Scientist: The target is a PaaI family thioesterase from Lolliginicoccus: MPPIDTDQPRTRSIINAFIQQSIPAVPRLGIEVVELREGRAVSALPLEGNANHFGAMYAGSLFCAGELLAGVLVAPSFDFAAYYPTVKHLAIDYLRPARTDVLATAELDTTTLERMRADVTAQGRASWQLDVEITDTSGEIVATMSGECQVRSWT

The starting binder is a nanobody: QVQLVESGGGLVQAGGSLRLSCAASGSKNMFVRMGWYRQAPGKQREVVATSRLFLDPEYADSVKGRFTISRDNDKNTVDLQMNNLKPEDTADYYCRAHLPFPGPELGDYWGQGTQVTVSS

In silico complex, binder last:
């Protein structure tokens, strides 16, 4: 079950418009953010237009749906006028074919967010671990992602 | 290219209300920060209220509970509802907006200002 009703519809509209302006390749794949709040982000990726020659979800599209969350997840916590996100490493494990639309989910707890805020104040940057679960419409995990990301100050 | 145009300033009696509006034109860009600053004669410019695209708004302590910032991303406008105005709120009020990612010097825009005068 997609968690569409767990956040404010205006916030979803705002982040998706921001993505269209900033990274137009993402909406060309049909990827949309369907949940965004402090510490949690979910993107949706449709199978339509993203199937490979075997009718399963294209591996590159799965990567894009999850990789998007590195910036999206920190947007409610770090002002992008002062900070910017980067990805240092990101790996994906393809566990089974995805034959439906999928959701990519990432979370950060409050303790990690507070540590990140202290680190950017002290050092101008904060590293954090991105973990993504990608699930099909039955709730099965079809892929997982793991990586090291940063938020960096401009100054 | 980007222009910020303020409106809504004027003369009001203490205890009254005003609504300031700022419209951004000449840009397709979403601003991650839009807000209001003020400068009273002989004083430094200070932040009044800030609307942040993905974060809660922030207010100067002196205006909390009296001023409310609101934003309309479809119209690219930011409004400041000012209630229970005091003579010390008398100032030039400036709209400010900031783009994501190009850094403080490249994404920072200011309006020309609108005067608010609060009489006793």
């Amino acid at each position: 079950m997609p968690p569409i009703d767990t956040d404010q519809p205006r916030t979803r509209s705002i982040i998706n418009a921001f993505i269209q302006q900033s990274i137009p390749a993402v909406p060309r794949l049909g990827i949309e953010v369907v949940e965004l709040r402090e510490g949690r982000a979910v993107s949706a990726l449709p199978l339509e237009g993203n199937a490979n020659h075997f009718g399963a979800m294209y591996a590159g599209s799965l990567f894009c749906a999850g990789e998007l969350l590195a910036g999206v997840l920190v947007a409610p916590s770090f002002d992008f006028a002062a900070y910017y996100p980067t990805v240092k490493h990101l790996a994906i494990d393809y566990l089974r074919p995805a034959r439906t639309d999928v959701l990519a989910t990432a979370e950060l707890d409050t303790t990690t967010l507070e540590r990140m805020r202290a680190d950017v104040t002290a050092q101008g940057r904060a590293s954090w671990q991105l973990d993504v679960e990608i699930t099909d419409t039955s709730g099965e995990i079809v892929a997982t992602m793991s990586g090291e990301c940063q938020v960096r100050s401009w100054t | 290219q980007v222009q910020l145009v303020e409106s809504g300033g004027g003369l009001v009696q203490a205890g009254g209300s005003l609504r300031l509006s700022c419209a951004a034109s000449g840009s397709k860009n979403m601003f991650v920060r839009m807000g209001w600053y003020r400068q009273a004669p002989g004083k430094q410019r200070e932040v009044v209220a800030t609307s942040r695209l993905f974060l809660d708004p922030e207010y100067a302590d002196s205006v909390k509970g009296r001023f409310t910032i609101s934003r309309d991303n479809d119209k690219n406008t930011v409004d400041l509802q000012m209630n229970n105005l005091k003579p010390e709120d008398t100032a030039d009020y400036y709209c400010r907006a900031h783009l994501p990612f190009p850094g403080p010097e490249l994404g920072d825009y200011w309006g020309q200002g609108t005067q608010v005068t609060v009489s006793s």

Numbering runs sequentially along each chain, not by an antibody scheme. How does the binder sit?

Colleague: In CDR1, Met30 and Val32 meet the target's helical Phe18, and Arg33 forms a salt bridge with target Asp79. In CDR2, Leu53, Phe54 and Leu55 cover a largely nonpolar patch stretching from target Ile14 to the loop around Pro76. CDR3 reaches target Ala81, Tyr84 and Trp154. All structures and outcomes here come from computation, not measurement.

Scientist: Take Phe54→Leu/Leu55→His. Phe54 touches target Ile14, Ile15, Phe18 and Ala75, and Leu55 touches target Pro76, Ser77 and Asp79. Is this variant predicted to be the better binder?

Colleague: No, predicted far worse, with no reliable placement on the target. Polar histidine may suit that loop poorly, but the edits aren't separated. The starting design stays.

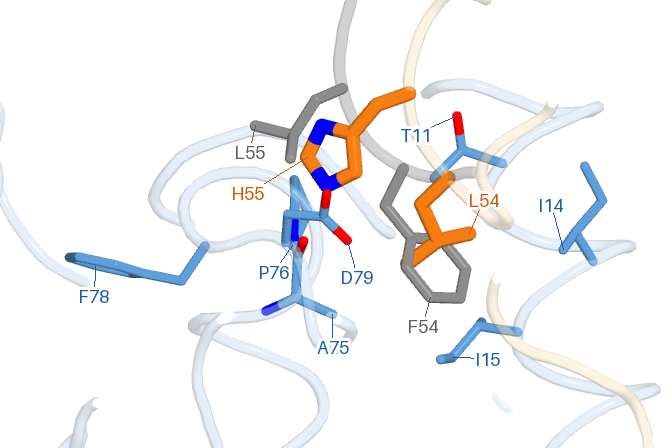
Phe54→Leu/Leu55→His, with old side chains gray, new ones orange, and target residues including Ile14, Pro76 and Asp79 blue. Only one of the repeated predictions is pictured each time, with dashes for its possible hydrogen bonds; some don't hold up in repeat predictions, and the text doesn't count them.

Scientist: Binder Val32 lies against target Phe18, Phe80 and Ala81. After Val32→Trp, does the binder bind more or less avidly?

Colleague: Much less avidly, the prediction suggests, and no clear binding mode emerges. The bulky indole probably overfills a space that fits valine, so Val32 remains.

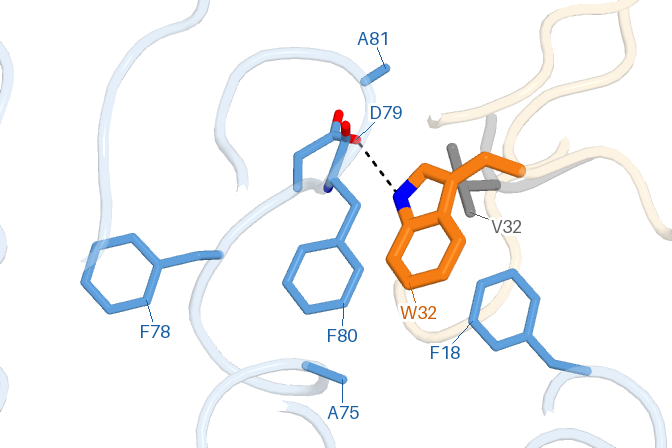
Val32→Trp beside target Phe18, Phe80 and Ala81.

Scientist: Consider Phe54→Leu/Phe101→Ser. Phe54 sits as before, while Phe101 in CDR3 touches target Phe18, Phe80, Tyr84, Pro85 and Trp154 and shares a backbone hydrogen bond with Phe80. Which way does binding move, if at all?

Colleague: Upward: predicted binding improves, making this the best design so far. Leu54 nestles among target Thr11, Ile14, Ile15, Ala75 and Pro76, while Ser101 only grazes Trp154. Binder Arg52 gains contact with target Asp79, and binder Leu55 with target Phe78. CDR2 may seat better, though neither edit can take the credit alone.

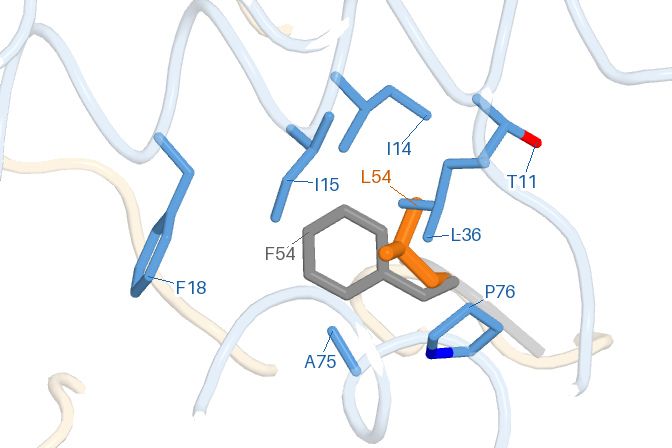
Phe54→Leu among target Thr11, Ile14, Ile15, Ala75 and Pro76.

Scientist: Val32→Ser/Leu54→Asp replaces the valine beside target Phe18 and that new leucine beside target Ile14. Is it better, worse or the same as the best design so far?

Colleague: Far worse in the prediction, and dropped. Its contacts are uncertain, but both edits put polar groups against nonpolar surfaces, and burying aspartate's charge is probably costly.

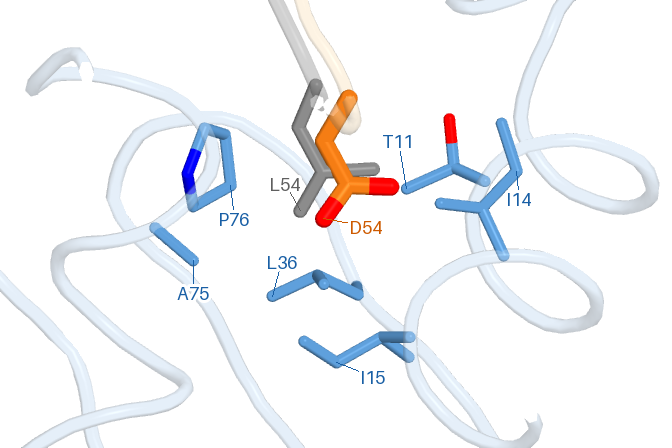
Leu54→Asp, overlaid on the earlier design's pose, near target Ile14, Ile15 and Ala75.

Scientist: Leu54→Met/Leu55→Phe changes the same leucine and its neighbor, which now touches target Pro76, Ser77 and Phe78. Is this variant predicted to bind better?

Colleague: No, predicted far worse, without a dependable pose, so both leucines stay. The replacements are hydrophobic too, which suggests that shape matters as well.

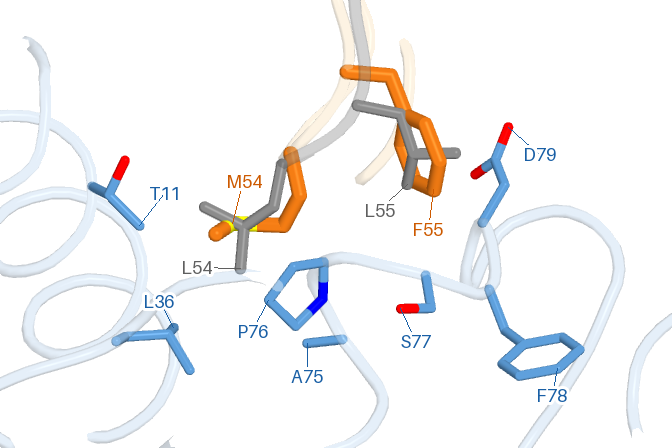
Leu54→Met/Leu55→Phe near target Ala75, Pro76, Ser77 and Phe78.

Scientist: After Leu54→Arg alone, in that hollow by target Ile15 and Ala75, is binding more or less avid?

Colleague: Far less avid, as modelled, and the edit is discarded. The binder finds no convincing position, plausibly because a long, charged side chain has no acidic partner in the hollow.

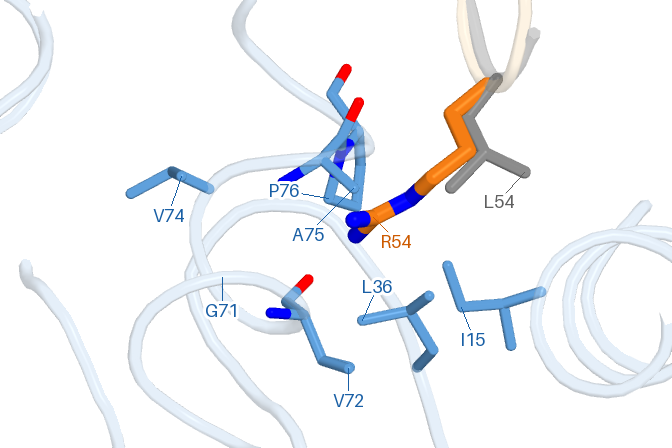
Leu54→Arg, overlaid on the earlier design's pose, near target Ile15, Leu36, Val72 and Ala75.

Scientist: Leu54→Ser puts a small side chain against those same target residues. What is the direction of any change?

Colleague: Sharply downward: predicted binding deteriorates, and the pose is unresolved. Serine probably leaves the hollow unfilled, giving up the nonpolar burial that leucine provides. Leu54 stays.

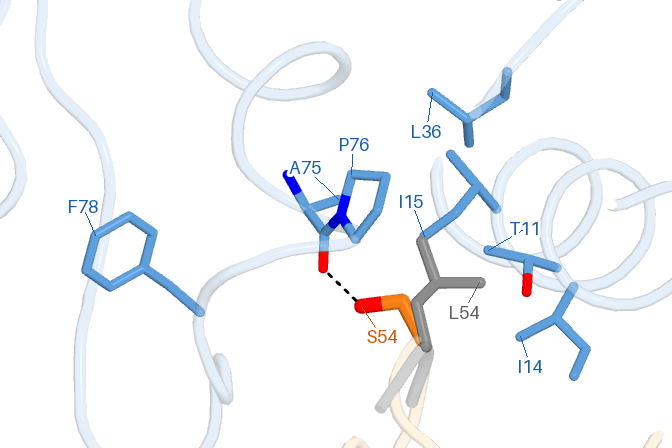
Leu54→Ser among target Thr11, Ile14, Ile15 and Pro76.

Scientist: Binder Ser101 only brushes target Trp154. Is Ser101→Leu better, worse or the same?

Colleague: About the same, by prediction. Leucine also just skims Trp154, apparently burying little extra surface, so Ser101 is carried forward.

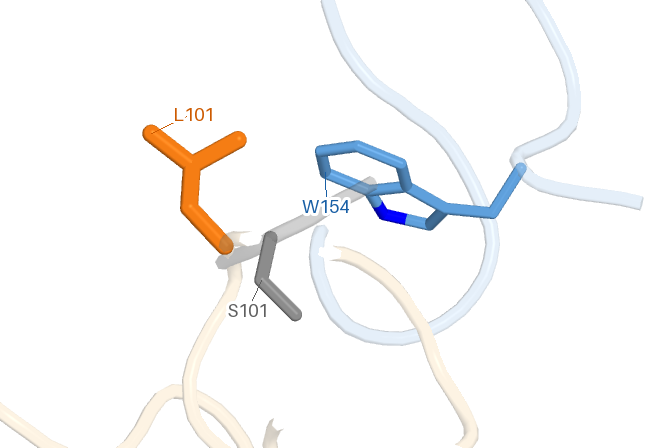
Ser101→Leu near target Trp154.

Scientist: Next is Lys28→Asp/Leu54→Asn. Lys28 in CDR1 has a backbone hydrogen bond with target Gln21, and Leu54 occupies its hollow. Is this predicted to be the better binder?

Colleague: No, predicted worse, and not kept. Asp28 hardly reaches Gln21. Asn54 hydrogen-bonds to the target backbone at Ala75, Phe78 and Phe80 and rests against Phe80. Binder Leu55 trades target Ser77 and Phe78 for Asp79, and binder His98 loses target Ala81. The new hydrogen bonds may not repay the lost nonpolar packing, although Asp28 could share the blame.

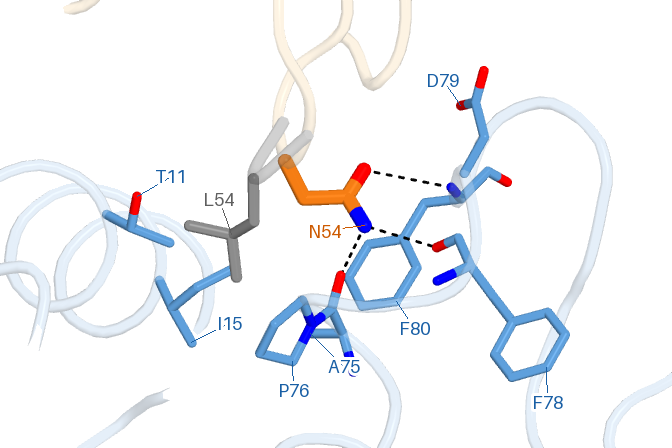
Leu54→Asn near target Ala75, Phe78 and Phe80.

Scientist: Pro104 in CDR3 makes no lasting contact with the target. After Pro104→Arg, does the binder bind more or less avidly?

Colleague: More avidly, it seems from the prediction, and this becomes the best design so far. Arg104 lies against target Tyr84, and binder Leu106 gains target Ala81 and Trp154. Binder Pro100 moves from target Phe18 to Trp154, which binder Pro102 releases. Arginine's flat charged group suits aromatic rings, and removing proline may also let the loop rearrange.

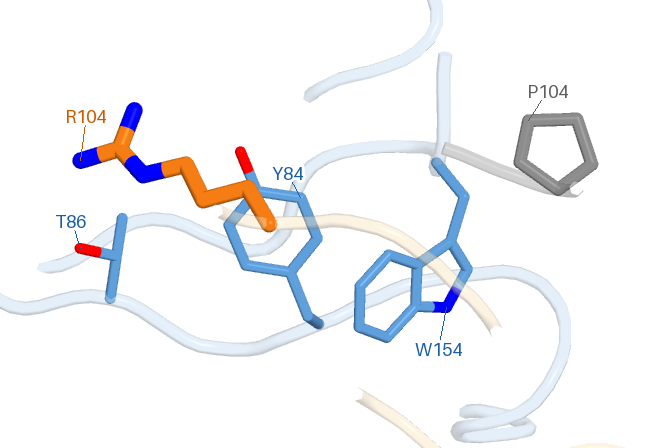
Pro104→Arg, with the old binder overlaid on the new pose, near target Tyr84, Thr86 and Trp154.

Scientist: In CDR1, Asn29 lightly touches target Gln21 and Ser22, while binder Leu54 now meets target Thr11, Ile14, Ala75 and Pro76. For Asn29→Gly/Leu54→Arg, which way does binding go?

Colleague: Steeply downward in the prediction, with no trustworthy pose, so neither edit is kept. Arg54 was damaging alone and probably suffices to explain this, leaving glycine's effect unknown.

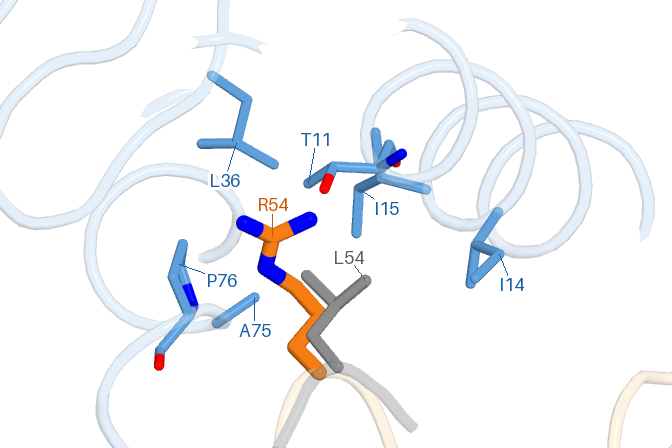
Leu54→Arg, overlaid on the earlier design's pose, near target Thr11, Ile14, Ala75 and Pro76.

Scientist: Binder Ser101 now has no persistent target contact. Is Ser101→Leu better, worse or the same in this design?

Colleague: Better, as computed, so it joins the best design so far. Leu101 makes no persistent contact either, but binder Arg104 gains a hydrogen bond to target Thr86. The effect may be indirect, through the loop's shape, which would fit the same edit being neutral before Arg104 was present.

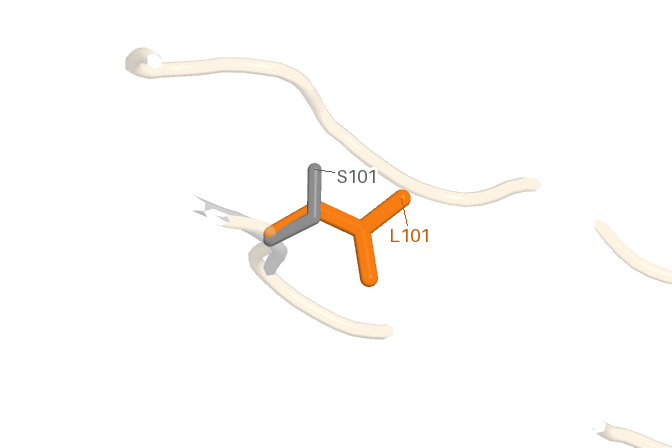
Ser101→Leu, with no target residue close enough to be drawn.

Scientist: Take Met30→Glu/Leu54→Met. Met30 rests on target Ala17, Phe18 and Gln21, with a backbone hydrogen bond to Gln21, and Leu54 sits as before. Is this variant predicted better?

Colleague: No, predicted far worse, and set aside. The binder shifts, Glu30 touches only Gln21, and Arg104 loses its bond to target Thr86. Met54 still meets target Thr11, Ile14, Ile15 and Ala75. Glutamate probably suits the nonpolar helix face poorly, but Met54 may contribute too.

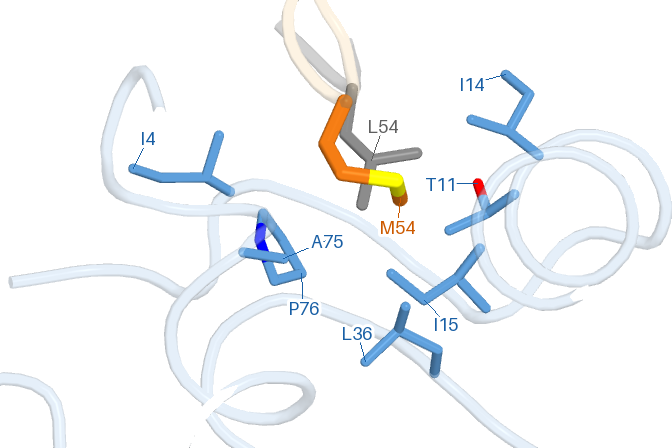
Leu54→Met among target Thr11, Ile14, Ile15 and Ala75.

Scientist: Binder Leu53 touches target Ile14, Phe18 and Phe80. After Leu53→Ile, is binding more or less avid?

Colleague: Less avid, according to the prediction, so Leu53 stays. Ile53 retains only Phe18, and the bond from binder Arg104 to target Thr86 goes. Branching closer to the backbone likely keeps isoleucine from spanning the same surface.

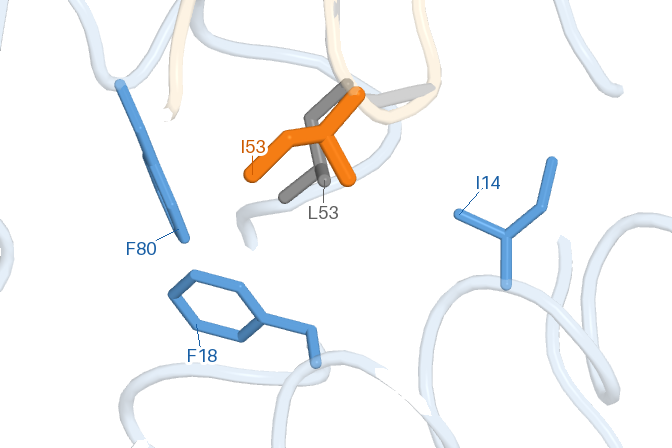
Leu53→Ile beside target Ile14, Phe18 and Phe80.

Scientist: Leu53→Lys/Arg104→Val replaces that leucine and the arginine touching target Tyr84 and Thr86. What is the direction of any change?

Colleague: Downward: predicted binding deteriorates greatly, with no credible placement, and both edits are dropped. Lysine would bring charge into a nonpolar patch, and valine lacks arginine's reach and hydrogen-bonding side chain. Either could be responsible.

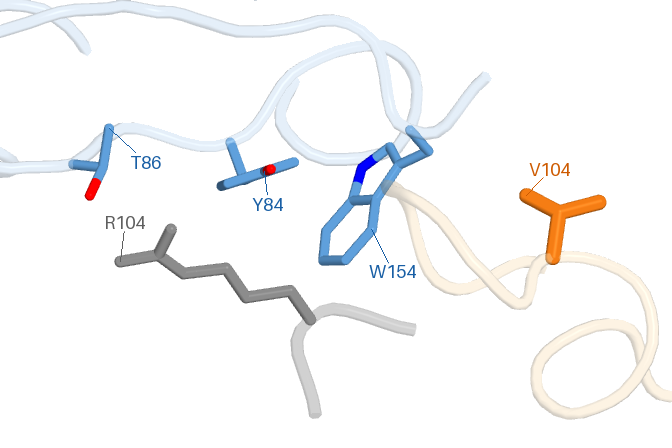
Arg104→Val, overlaid on the earlier design's pose, near target Tyr84, Thr86 and Trp154.

Scientist: Binder Lys28 now just grazes target Gln21, and binder Pro100 leans on target Trp154. Is Lys28→Thr/Pro100→Val better, worse or the same?

Colleague: Better in the prediction, and both edits are kept. Thr28 still grazes Gln21, Val100 still leans on Trp154, and binder Met30 loses its packing against Gln21. These contacts don't explain the gain.

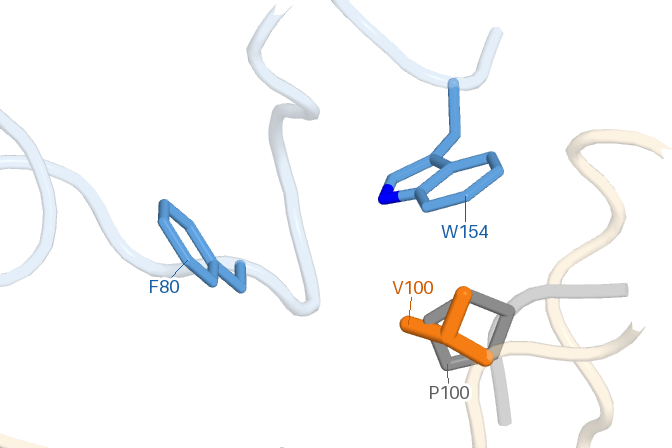
Pro100→Val near target Phe80 and Trp154.

Scientist: Which design is best overall?

Colleague: The one carrying Lys28→Thr/Phe54→Leu/Pro100→Val/Phe101→Leu/Pro104→Arg. It is predicted to bind far better than the start, with a confidently modelled interface.

Its sequence is: QVQLVESGGGLVQAGGSLRLSCAASGSTNMFVRMGWYRQAPGKQREVVATSRLLLDPEYADSVKGRFTISRDNDKNTVDLQMNNLKPEDTADYYCRAHLVLPGRELGDYWGQGTQVTVSS

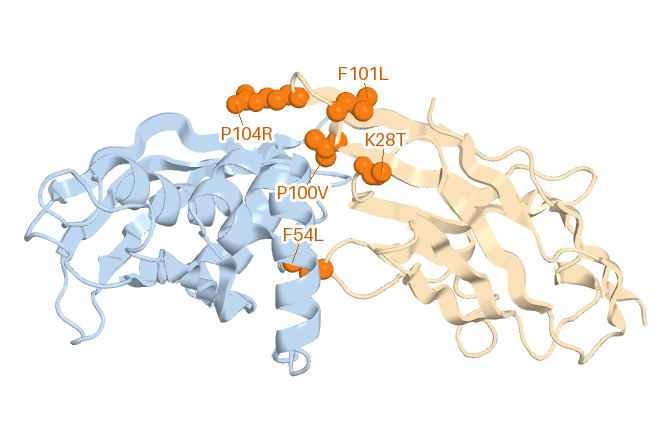
The final complex, with the target pale blue, the binder pale orange, and side chains that differ from the start as orange spheres.

Scientist: So what does this target want from a binder?

Colleague: The predictions favor a closely fitted nonpolar core in CDR2: Leu53 against target Ile14 and Phe18, Leu54 between that helix and target Ala75 and Pro76, and Leu55 along the target loop through Phe78. In CDR1, the favored design keeps nonpolar Met30 and compact Val32 on target Phe18, with positive Arg33 paired to target Asp79.

In CDR3, they favor arginine at 104 against target Tyr84, with aliphatic Val100 and Leu106 on target Trp154. Leucine at 101 seems to help indirectly, depending on the surrounding loop.

They disfavor a bulky ring at binder position 32, isoleucine at 53, and charged or small polar side chains at 54. Paired edits also caution, less directly, against charge at 30 or 53, methionine at 54, and rings at 55.